The target is an EfeO-type cupredoxin-like domain-containing protein from Lactobacillales.

Target sequence, possibly a single domain of the protein: MNENKQTVNVTVAGGYQPSVIKLKQGVPAEINFKRINDQGCLDVVHSNELGFSEELPVNVTKTVQVPTDQAGEFGFSCGMDMFKGKVEVI

Starting nanobody, numbered sequentially along the chain: EVQLQASGGGLVQPGGSLRLSCAASGIIISSYFMSWYRQAPGKQREVVATINIDGELHYQDSVEGRFTISRDMAKNTVYLQMNSLKPEDTAVYFCNAVDVSESGTSYWGQGTQVTVSS

Backbone model:
């Protein structure tokens, strides 16, 4: 792990901000999810495609590692799959 | 004072269209998550569509392809164009604004009734 890591902060507050995350292929990446209110069914974020599932307590930052070896579009969503986000690896 | 004024509901036949409007005052809509929620009798309020502050659009699966959320920054107004309406779309529709930059404060408009019936 070195200082060239891609780190993206996502605010969770009745939706994801940002909801589309663009990453460079081949550069290690992580997403920091921070839920700032209890609105919506956003207490879980998960992605089968990216291999994570995290509970999001209010005001606790949860970090997930994101694979970047393959270019493409990969989804993540809340536990009920109502709110959706996307990672684009180019 | 923050106000979200929802309008445009009504009675429509299956397959019909309605356009809901949410006129905002006391906030600038580009700085907020703007959403439409709906609540059918006996059910919990659910999000239908959201436009986030960077302009990305998100839809519940059951409405994707039929509903379009949009905004008019000059009028500080959010719209929900509802096409191909089905009886299961019958609900009270609510406009919602969330401040993602600070406390996560949420504002709600009064609902507008949408009824889809033959």
């Amino acid at each position: 792990m070195n200082e060239n890591k891609q780190t993206v902060n996502v605010t969770v507050a009745g939706g994801y901000q940002p909801s589309v995350i663009k990453l460079k292929q081949g550069v290690p990446a992580e997403i920091n999810f921070k839920r700032i209110n209890d609105q919506g069914c956003l207490d879980v974020v998960h992605s089968n495609e990216l291999g994570f599932s995290e509970e999001l307590p209010v005001n606790v930052t949860k970090t997930v590692q994101v694979p970047t070896d393959q270019a493409g579009e990969f989804g993540f969503s809340c536990g009920m799959d109502m709110f959706k986000g996307k990672v684009e690896v180019i | 004072e923050v106000q979200l004024q929802a309008s445009g509901g009504g009675l429509v036949q299956p397959g019909g269209s309605l356009r809901l409007s949410c006129a905002a005052s006391g906030i600038i809509i580009s700085s907020y998550f703007m959403s439409w929620y709906r609540q059918a009798p006996g059910k919990q309020r659910e999000v239908v569509a959201t436009i986030n502050i960077d302009g990305e659009l998100h839809y519940q699966d059951s409405v994707e392809g039929r509903f379009t959320i949009s905004r008019d920054m000059a009028k500080n107004t959010v719209y929900l164009q509802m096409n191909s309406l089905k009886p299961e779309d019958t609900a009270v529709y609510f406009c919602n604004a969330v401040d993602v930059s600070e406390s996560g404060t949420s504002y709600w408009g009064q609902g507008t009734q949408v009824t889809v019936s033959s």

All structures and binding outcomes described here are computational predictions, and none comes from an experiment.

The modeled complex suggests that F33L with I53L greatly tightens binding relative to the starting design, which has no reliable placement on the target. In the candidate, Leu33 of CDR1 rests against target Gly15, while Leu53 of CDR2 lies along target Gln17 and hydrogen-bonds to it through its own backbone. Glycine leaves the main chain exposed, and a leucine may cover such a surface well, although the gain cannot be divided between the edits. Both are carried forward, and this candidate becomes the incumbent.

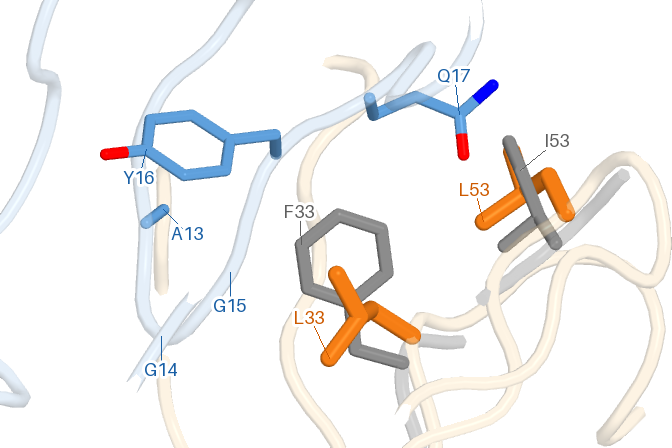
F33L and I53L beside target Gly15 and Gln17, with old side chains in gray, new ones in orange and target residues in blue. The close-ups each come from a single predicted structure, whose polar contacts are dashed; the text counts only contacts that most of the models share.

The predicted effect of E56K with H58Y, both in CDR2, is a large reduction in binding. In the incumbent, Glu56 hydrogen-bonds to the side chain and backbone of target Ser19 and touches Val20, while His58 bonds to target Ser19 and the backbone of Lys84. The candidate cannot be placed reliably. Lysine cannot accept hydrogen bonds as glutamate does, and tyrosine needs more room than histidine, so either could disturb this polar cluster.

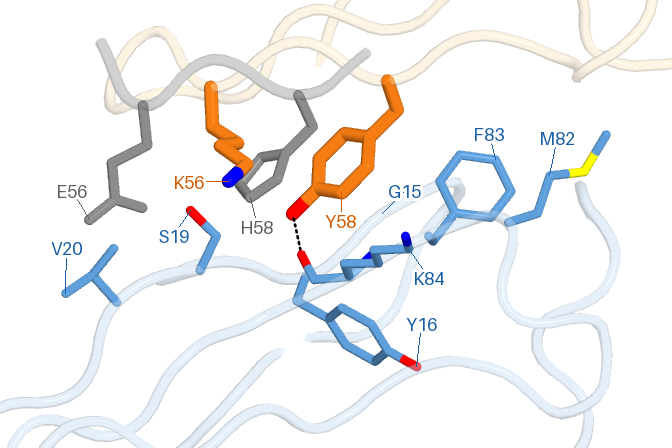
E56K and H58Y near target Ser19, Val20 and Lys84.

The D54S and G104R variant is predicted to be strongly detrimental. The incumbent's Asp54, in CDR2, hydrogen-bonds to target Gln17, and the backbone of its Gly104, in CDR3, bonds to target Asn37. No dependable binding mode remains after the edits. Serine may be too short to reach the glutamine, and arginine may crowd the close main-chain approach that glycine allows.

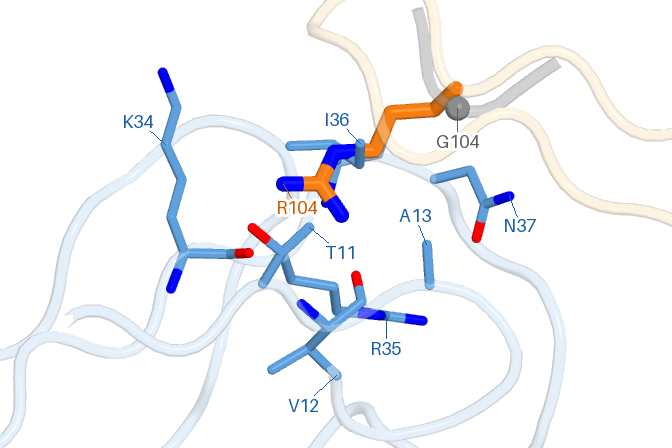
G104R laid onto the incumbent's pose, near target Ile36 and Asn37.

For L33F with H58S, the prediction is a major setback. The restored Phe33 spreads over target Gly14 through Gln17, where leucine covers just Gly15. Ser58, however, gives up the histidine's hydrogen bonds to target Ser19 and Lys84, and only grazes Met82 and Lys84. Binder Asp54 also loses its bond to target Gln17, and binder Glu56 its bonds to target Ser19, which binder Asn52 now engages. The wider aromatic contact apparently does not make up for the disrupted CDR2 network.

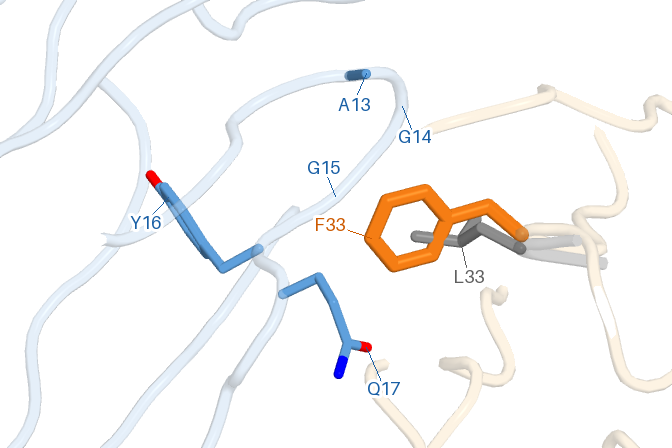
L33F beside the target stretch from Ala13 to Gln17.

Against the incumbent, L33F with H58Q is computed to bind more weakly. Phe33 contacts target Gly14 and Gly15, and Gln58 retains the hydrogen bond to the backbone of target Lys84 but not the one to Ser19. The loss is smaller than in the previous candidate, which differs only at position 58. With Phe33 present, glutamine therefore serves better than serine, probably because it is long enough to reach the target.

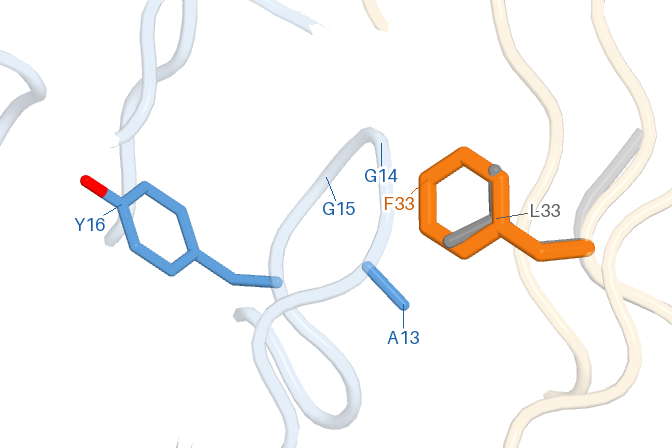
L33F next to target Gly14 and Gly15.

S35L with V98I is predicted to be about neutral for binding. In CDR1, Leu35 makes only glancing contact with target Gly14, as the serine does. In CDR3, Ile98 keeps the valine's contact with target Ala13 and extends to Gln39, but binder Leu33 loses its contact with target Gly15. The extra hydrophobic bulk seems to exchange one contact for another, and the edits are not retained.

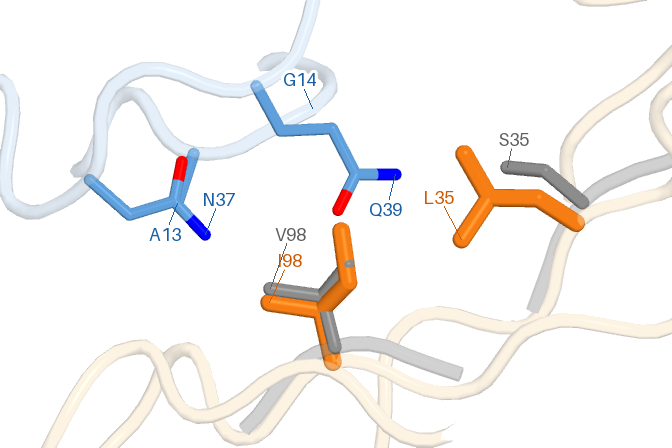
S35L and V98I near target Ala13, Gly14 and Gln39.

Modeling suggests that the CDR3 edits V100T and G104S greatly loosen binding. In the incumbent, Val100 sits against target Gln17 and the Gly104 backbone bonds to target Asn37, whereas the candidate has no settled position. Threonine keeps the shape of valine but replaces a methyl with a hydroxyl, which is costly to bury without a partner. Serine narrows the backbone conformations open to glycine. Either change could be responsible.

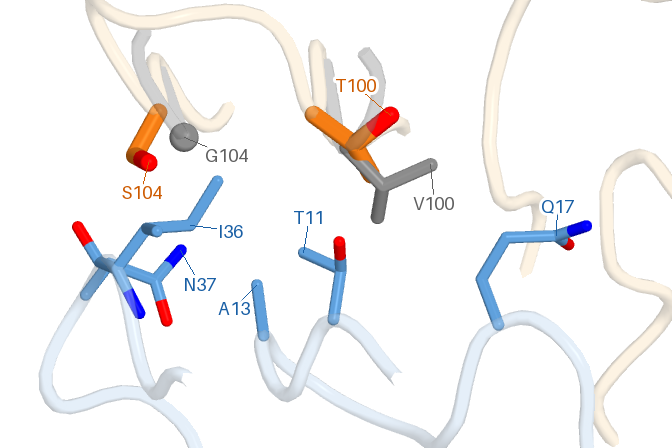
V100T and G104S laid onto the incumbent's pose, near target Gln17 and Asn37.

The computed effect of T50I with N52F, both in CDR2, is a sharp reduction in binding. The incumbent's Thr50 only brushes target Gly14 and Phe83, but its Asn52 hydrogen-bonds to target Gln17 and the backbone of Tyr16. The candidate yields no trustworthy complex. A phenyl ring cannot form those bonds and needs much more space, making position 52 a plausible cause, though the isoleucine may contribute.

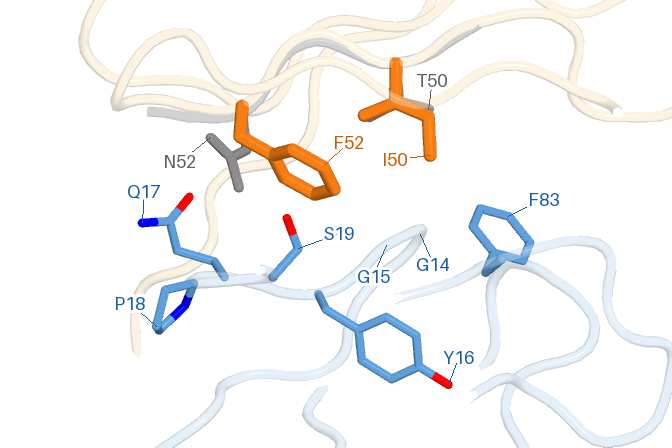
T50I and N52F laid onto the incumbent's pose, near target Gly14, Tyr16, Gln17 and Phe83.

The T50K and N52A variant is scored as highly detrimental to predicted binding. Lys50 reaches target Gly15, but Ala52 forms none of the asparagine's hydrogen bonds and barely meets target Gln17 and Ser19. Binder Asp54 and Glu56 also lose their bonds to target Gln17 and Ser19, respectively. Candidates with a large and a small nonpolar residue at position 52 both fare poorly, which suggests a need for polarity there, with the caveat that both also alter position 50.

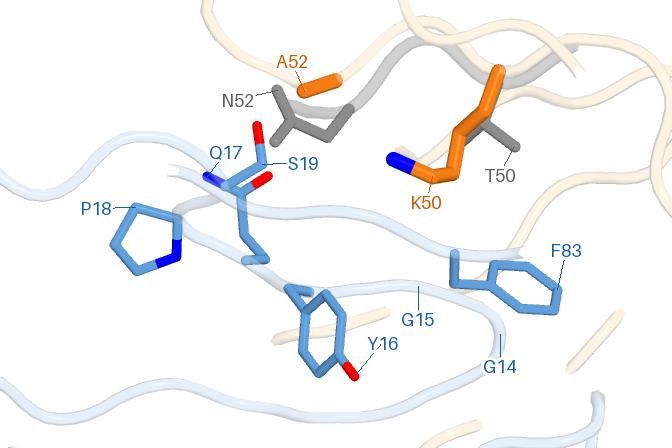
T50K and N52A near target Gly15, Gln17 and Ser19.

S35R with N96Y amounts to a severe predicted setback. The incumbent's Ser35 lies at the edge of target Gly14, and its Asn96, at the base of CDR3, hydrogen-bonds to target Gln39. With two much larger side chains in their place, the binder finds no convincing orientation. Crowding or loss of the Gln39 bond could explain this, and burying the charge of arginine may add to the cost.

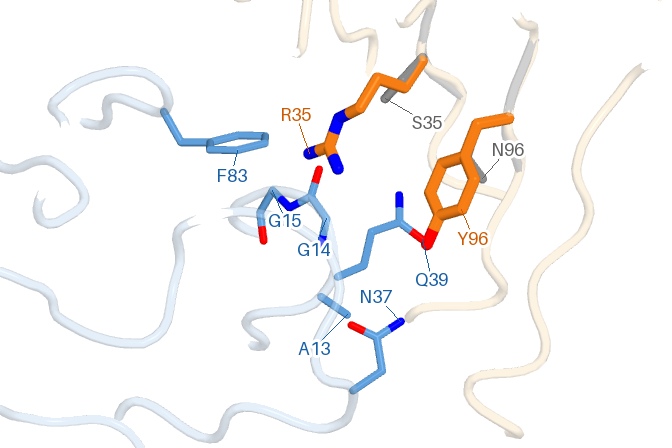
S35R and N96Y laid onto the incumbent's pose, near target Gly14 and Gln39.

Compared with the incumbent, V100W with G104S is expected to bind far more weakly. The contacts of binder Val100 with target Gln17 and binder Gly104 with target Asn37 again give way to an uncertain placement. Tryptophan may be too large for the valine's site. Because the Thr100 candidate also carries G104S, however, the serine could account for both results.

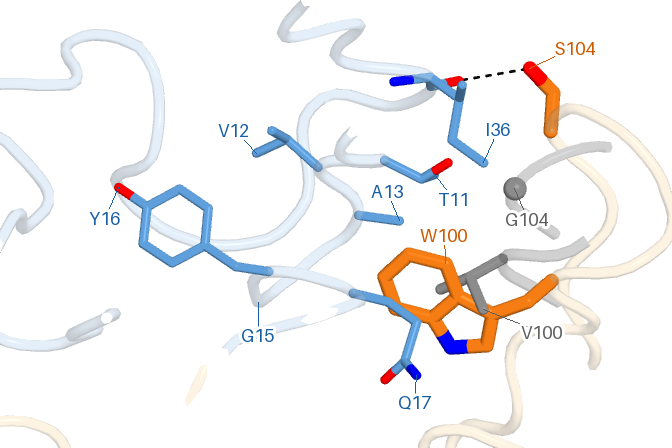
V100W and G104S near target Ala13, Gln17 and Ile36.

D54T with G104T is predicted to be very unfavorable for binding. The edits replace the binder's hydrogen-bond partners for target Gln17 and Asn37, and no credible complex emerges. Threonine is short and uncharged compared with aspartate, and its branched side chain restricts the backbone far more than glycine does. Every candidate that replaces Gly104 loses a defined pose, which points to a role for glycine, although each carries a second edit.

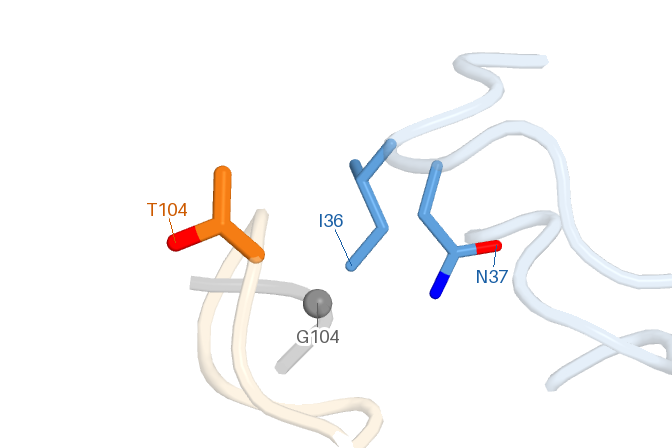
G104T near target Ile36 and Asn37.

The model indicates that D99N with S106F, both in CDR3, loosens binding substantially. Position 99 only skims target Ile36 with either side chain. Phe106 lies against target Asn37 and Gln39 but cannot reproduce the serine's hydrogen bond to Gln39, and binder Leu53 loses its packing against target Gln17. Nonpolar contact appears to be a poor substitute for a hydrogen bond among these target amides.

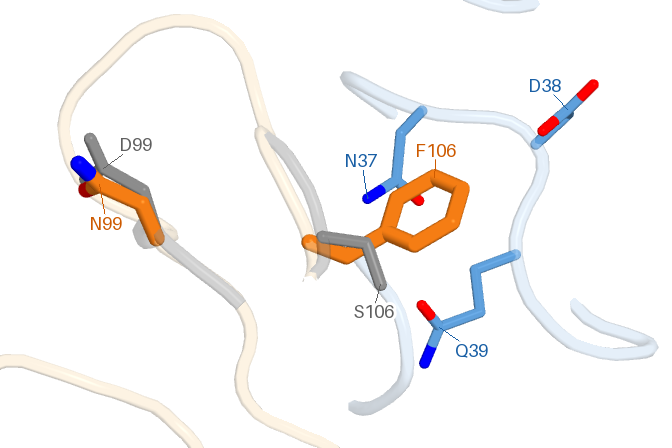
D99N and S106F, with target Asn37, Asp38 and Gln39.

The effect of D54Q with S106P on modeled binding is a reduction. Gln54 preserves the aspartate's hydrogen bond to target Gln17, although neighboring binder Asn52 loses its own bond to that residue. Pro106 has no hydroxyl and makes only marginal contact with target Gln39, to which the serine bonds. Either missing bond could underlie the decline, as could the stiffening of CDR3 by proline.

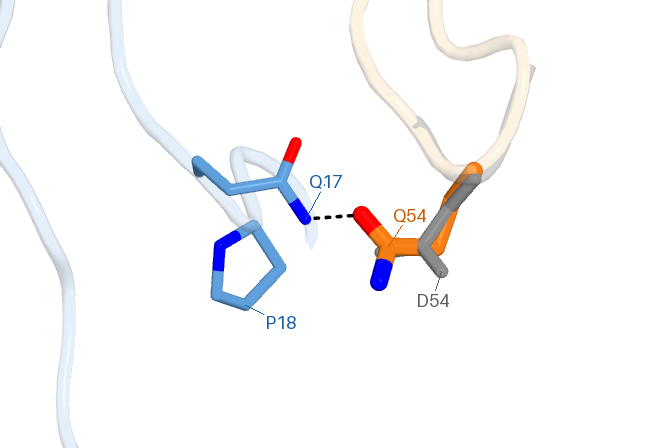
D54Q beside target Gln17 and Pro18.

The variant carrying the CDR3 edits D99V and S103M is judged detrimental in the prediction. Both positions remain peripheral, only grazing target Ile36, with Met103 also brushing target Asn37. Binder Val100 even gains a contact with target Thr11, so the contacts do not explain the loss. One possibility is that these largely exposed loop positions are better served by polar side chains.

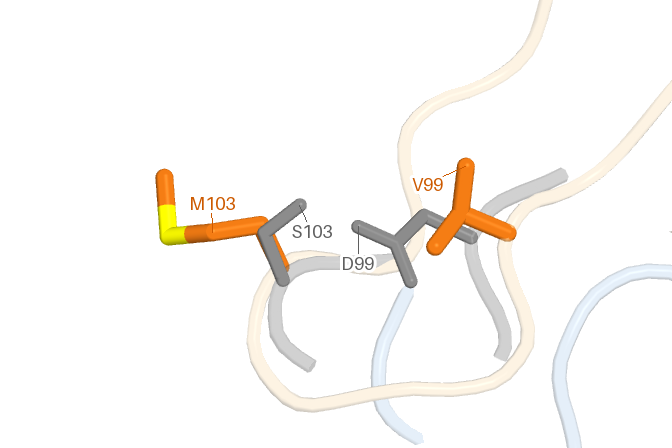
D99V and S103M, with no target residue close enough to be drawn.

For S31D with S106E, the computed result is a large setback. Position 31, in CDR1, has no persistent target contact in either form. Glu106 hydrogen-bonds to target Asn37 in place of the serine's partner, Gln39, and the whole binder shifts. Binder Leu33 moves from target Gly15 to Gln17, and binder Val47 and Thr50 engage target Gly14. Meanwhile, binder Tyr37 and Asp54 lose their bonds to target Gln39 and Gln17, respectively. All three candidates that replace Ser106 lose its Gln39 bond and fare worse, suggesting that a small hydroxyl suits this site, though none isolates the edit.

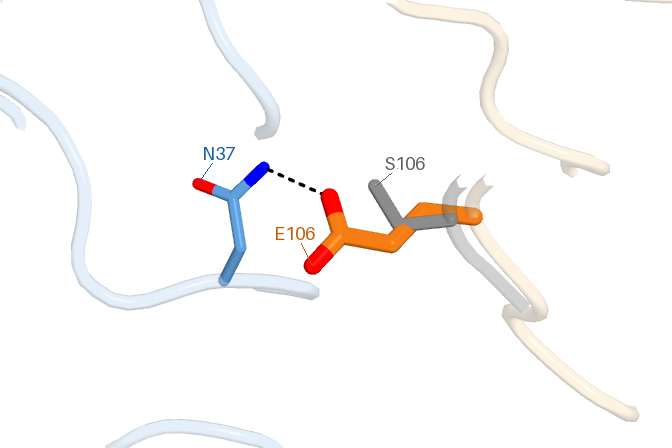
S106E near target Asn37, with the incumbent laid onto the new pose.

D54E alone is predicted to be roughly equivalent to the incumbent. Glu54 hydrogen-bonds to target Gln17 just as Asp54 does. The site evidently tolerates an additional methylene when the carboxylate is kept, but the extra reach brings no apparent benefit, and the aspartate stays.

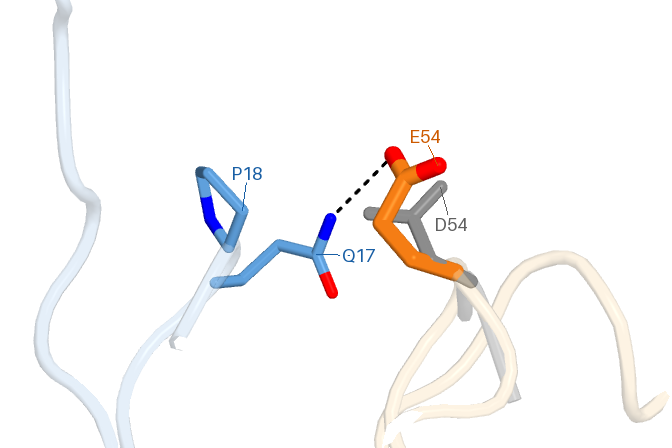
D54E beside target Gln17 and Pro18.

N52D alone is predicted to be favorable for binding. Asn52 hydrogen-bonds to target Tyr16 and Gln17, whereas Asp52 bonds to both the side chain and backbone of target Ser19 while still touching Gln17. It takes over this role from binder Glu56, which loses its Ser19 bonds. Elsewhere, framework Tyr37 gains contact with target Phe83, and binder His58 with target Gly85. A short carboxylate can accept hydrogen bonds from a hydroxyl and a backbone NH together, which may seat the binder more snugly. The gain belongs to this single edit, and the candidate becomes the incumbent.

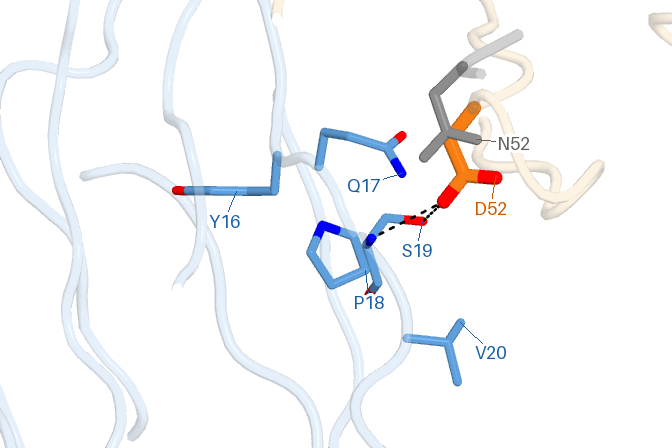
N52D beside the target stretch from Tyr16 to Val20, including Ser19.

The modeled complex suggests that L57P with H58Q tightens binding relative to the Asp52 incumbent. Neither leucine nor proline at position 57 makes lasting contact with the target. Gln58 keeps the histidine's hydrogen bond to target Ser19 and its contact with Lys84, but not that with Gly85. Binder Asp52 no longer rests against target Gln17, and binder Asp54 loses its bond to it, so the contacts do not account for the improvement. Proline may help preorganize CDR2, but this is conjecture. H58Q also appears in a weaker candidate with Phe33 and Asn52, so it cannot be credited independently. Both edits are kept.

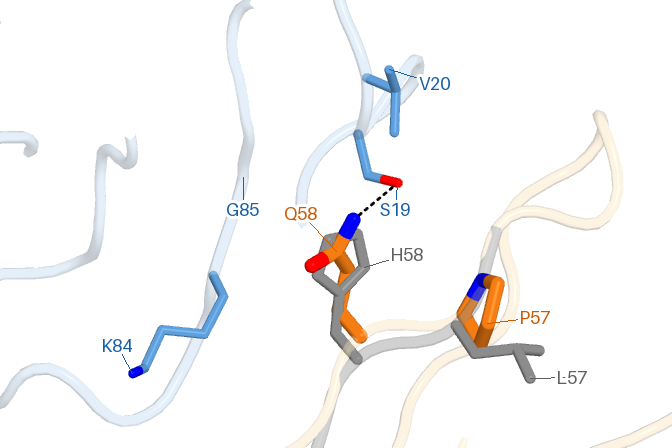
L57P and H58Q near target Ser19, Lys84 and Gly85.

This candidate is the best design overall. It carries F33L, N52D, I53L, L57P and H58Q, has a confidently modeled interface, and is predicted to bind far better than the starting nanobody.

Final sequence: EVQLQASGGGLVQPGGSLRLSCAASGIIISSYLMSWYRQAPGKQREVVATIDLDGEPQYQDSVEGRFTISRDMAKNTVYLQMNSLKPEDTAVYFCNAVDVSESGTSYWGQGTQVTVSS

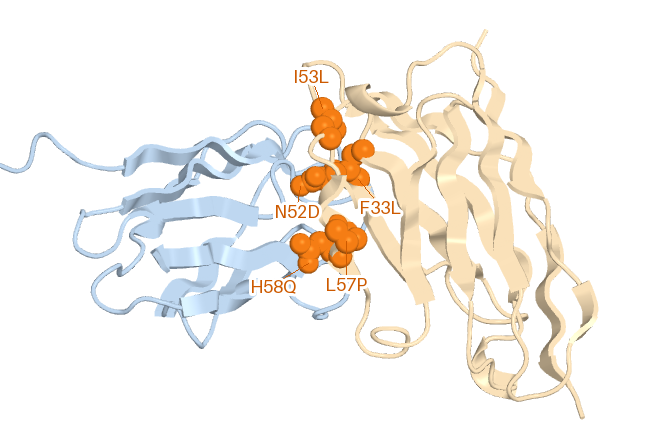
The final complex, with the target in pale blue, the binder in pale orange and the side chains that differ from the start as orange spheres.

Against this target, the predictions favor a binder that combines modest aliphatic side chains with well-placed hydrogen-bonding groups, mostly over loops. Binder Leu33 and Val98 cover target Gly15 and Ala13, while binder Leu53 and Val100 lie against target Gln17. Target Ser19 calls for polar partners, best supplied by aspartate at binder position 52, with glutamine or histidine at 58. Binder Glu56 borders this site at target Val20, and position 54 accepts either acidic residue in the background tested.

At target Asn37 and Gln39, the predictions favor retaining binder Gly104 for its backbone bond to the former, and the compact polar Asn96 and Ser106 for their bonds to the latter. The framework also contributes, although none of its contacts is probed by an edit. Binder Tyr37 bonds to target Gln39 and joins binder Val47 against target Phe83. Binder Glu46, Val47 and Gln60 meet target Met82, and binder Asp61 forms a salt bridge with target Lys84.

The changes to avoid, inferred mostly from paired edits, are nonpolar residues at binder position 52, any replacement of Gly104, bulky or charged residues at 106, large side chains at 35 and 96 together, and serine or threonine at 54. Added hydrophobic contact does not make up, in these models, for lost hydrogen bonds to target Ser19 or Gln39.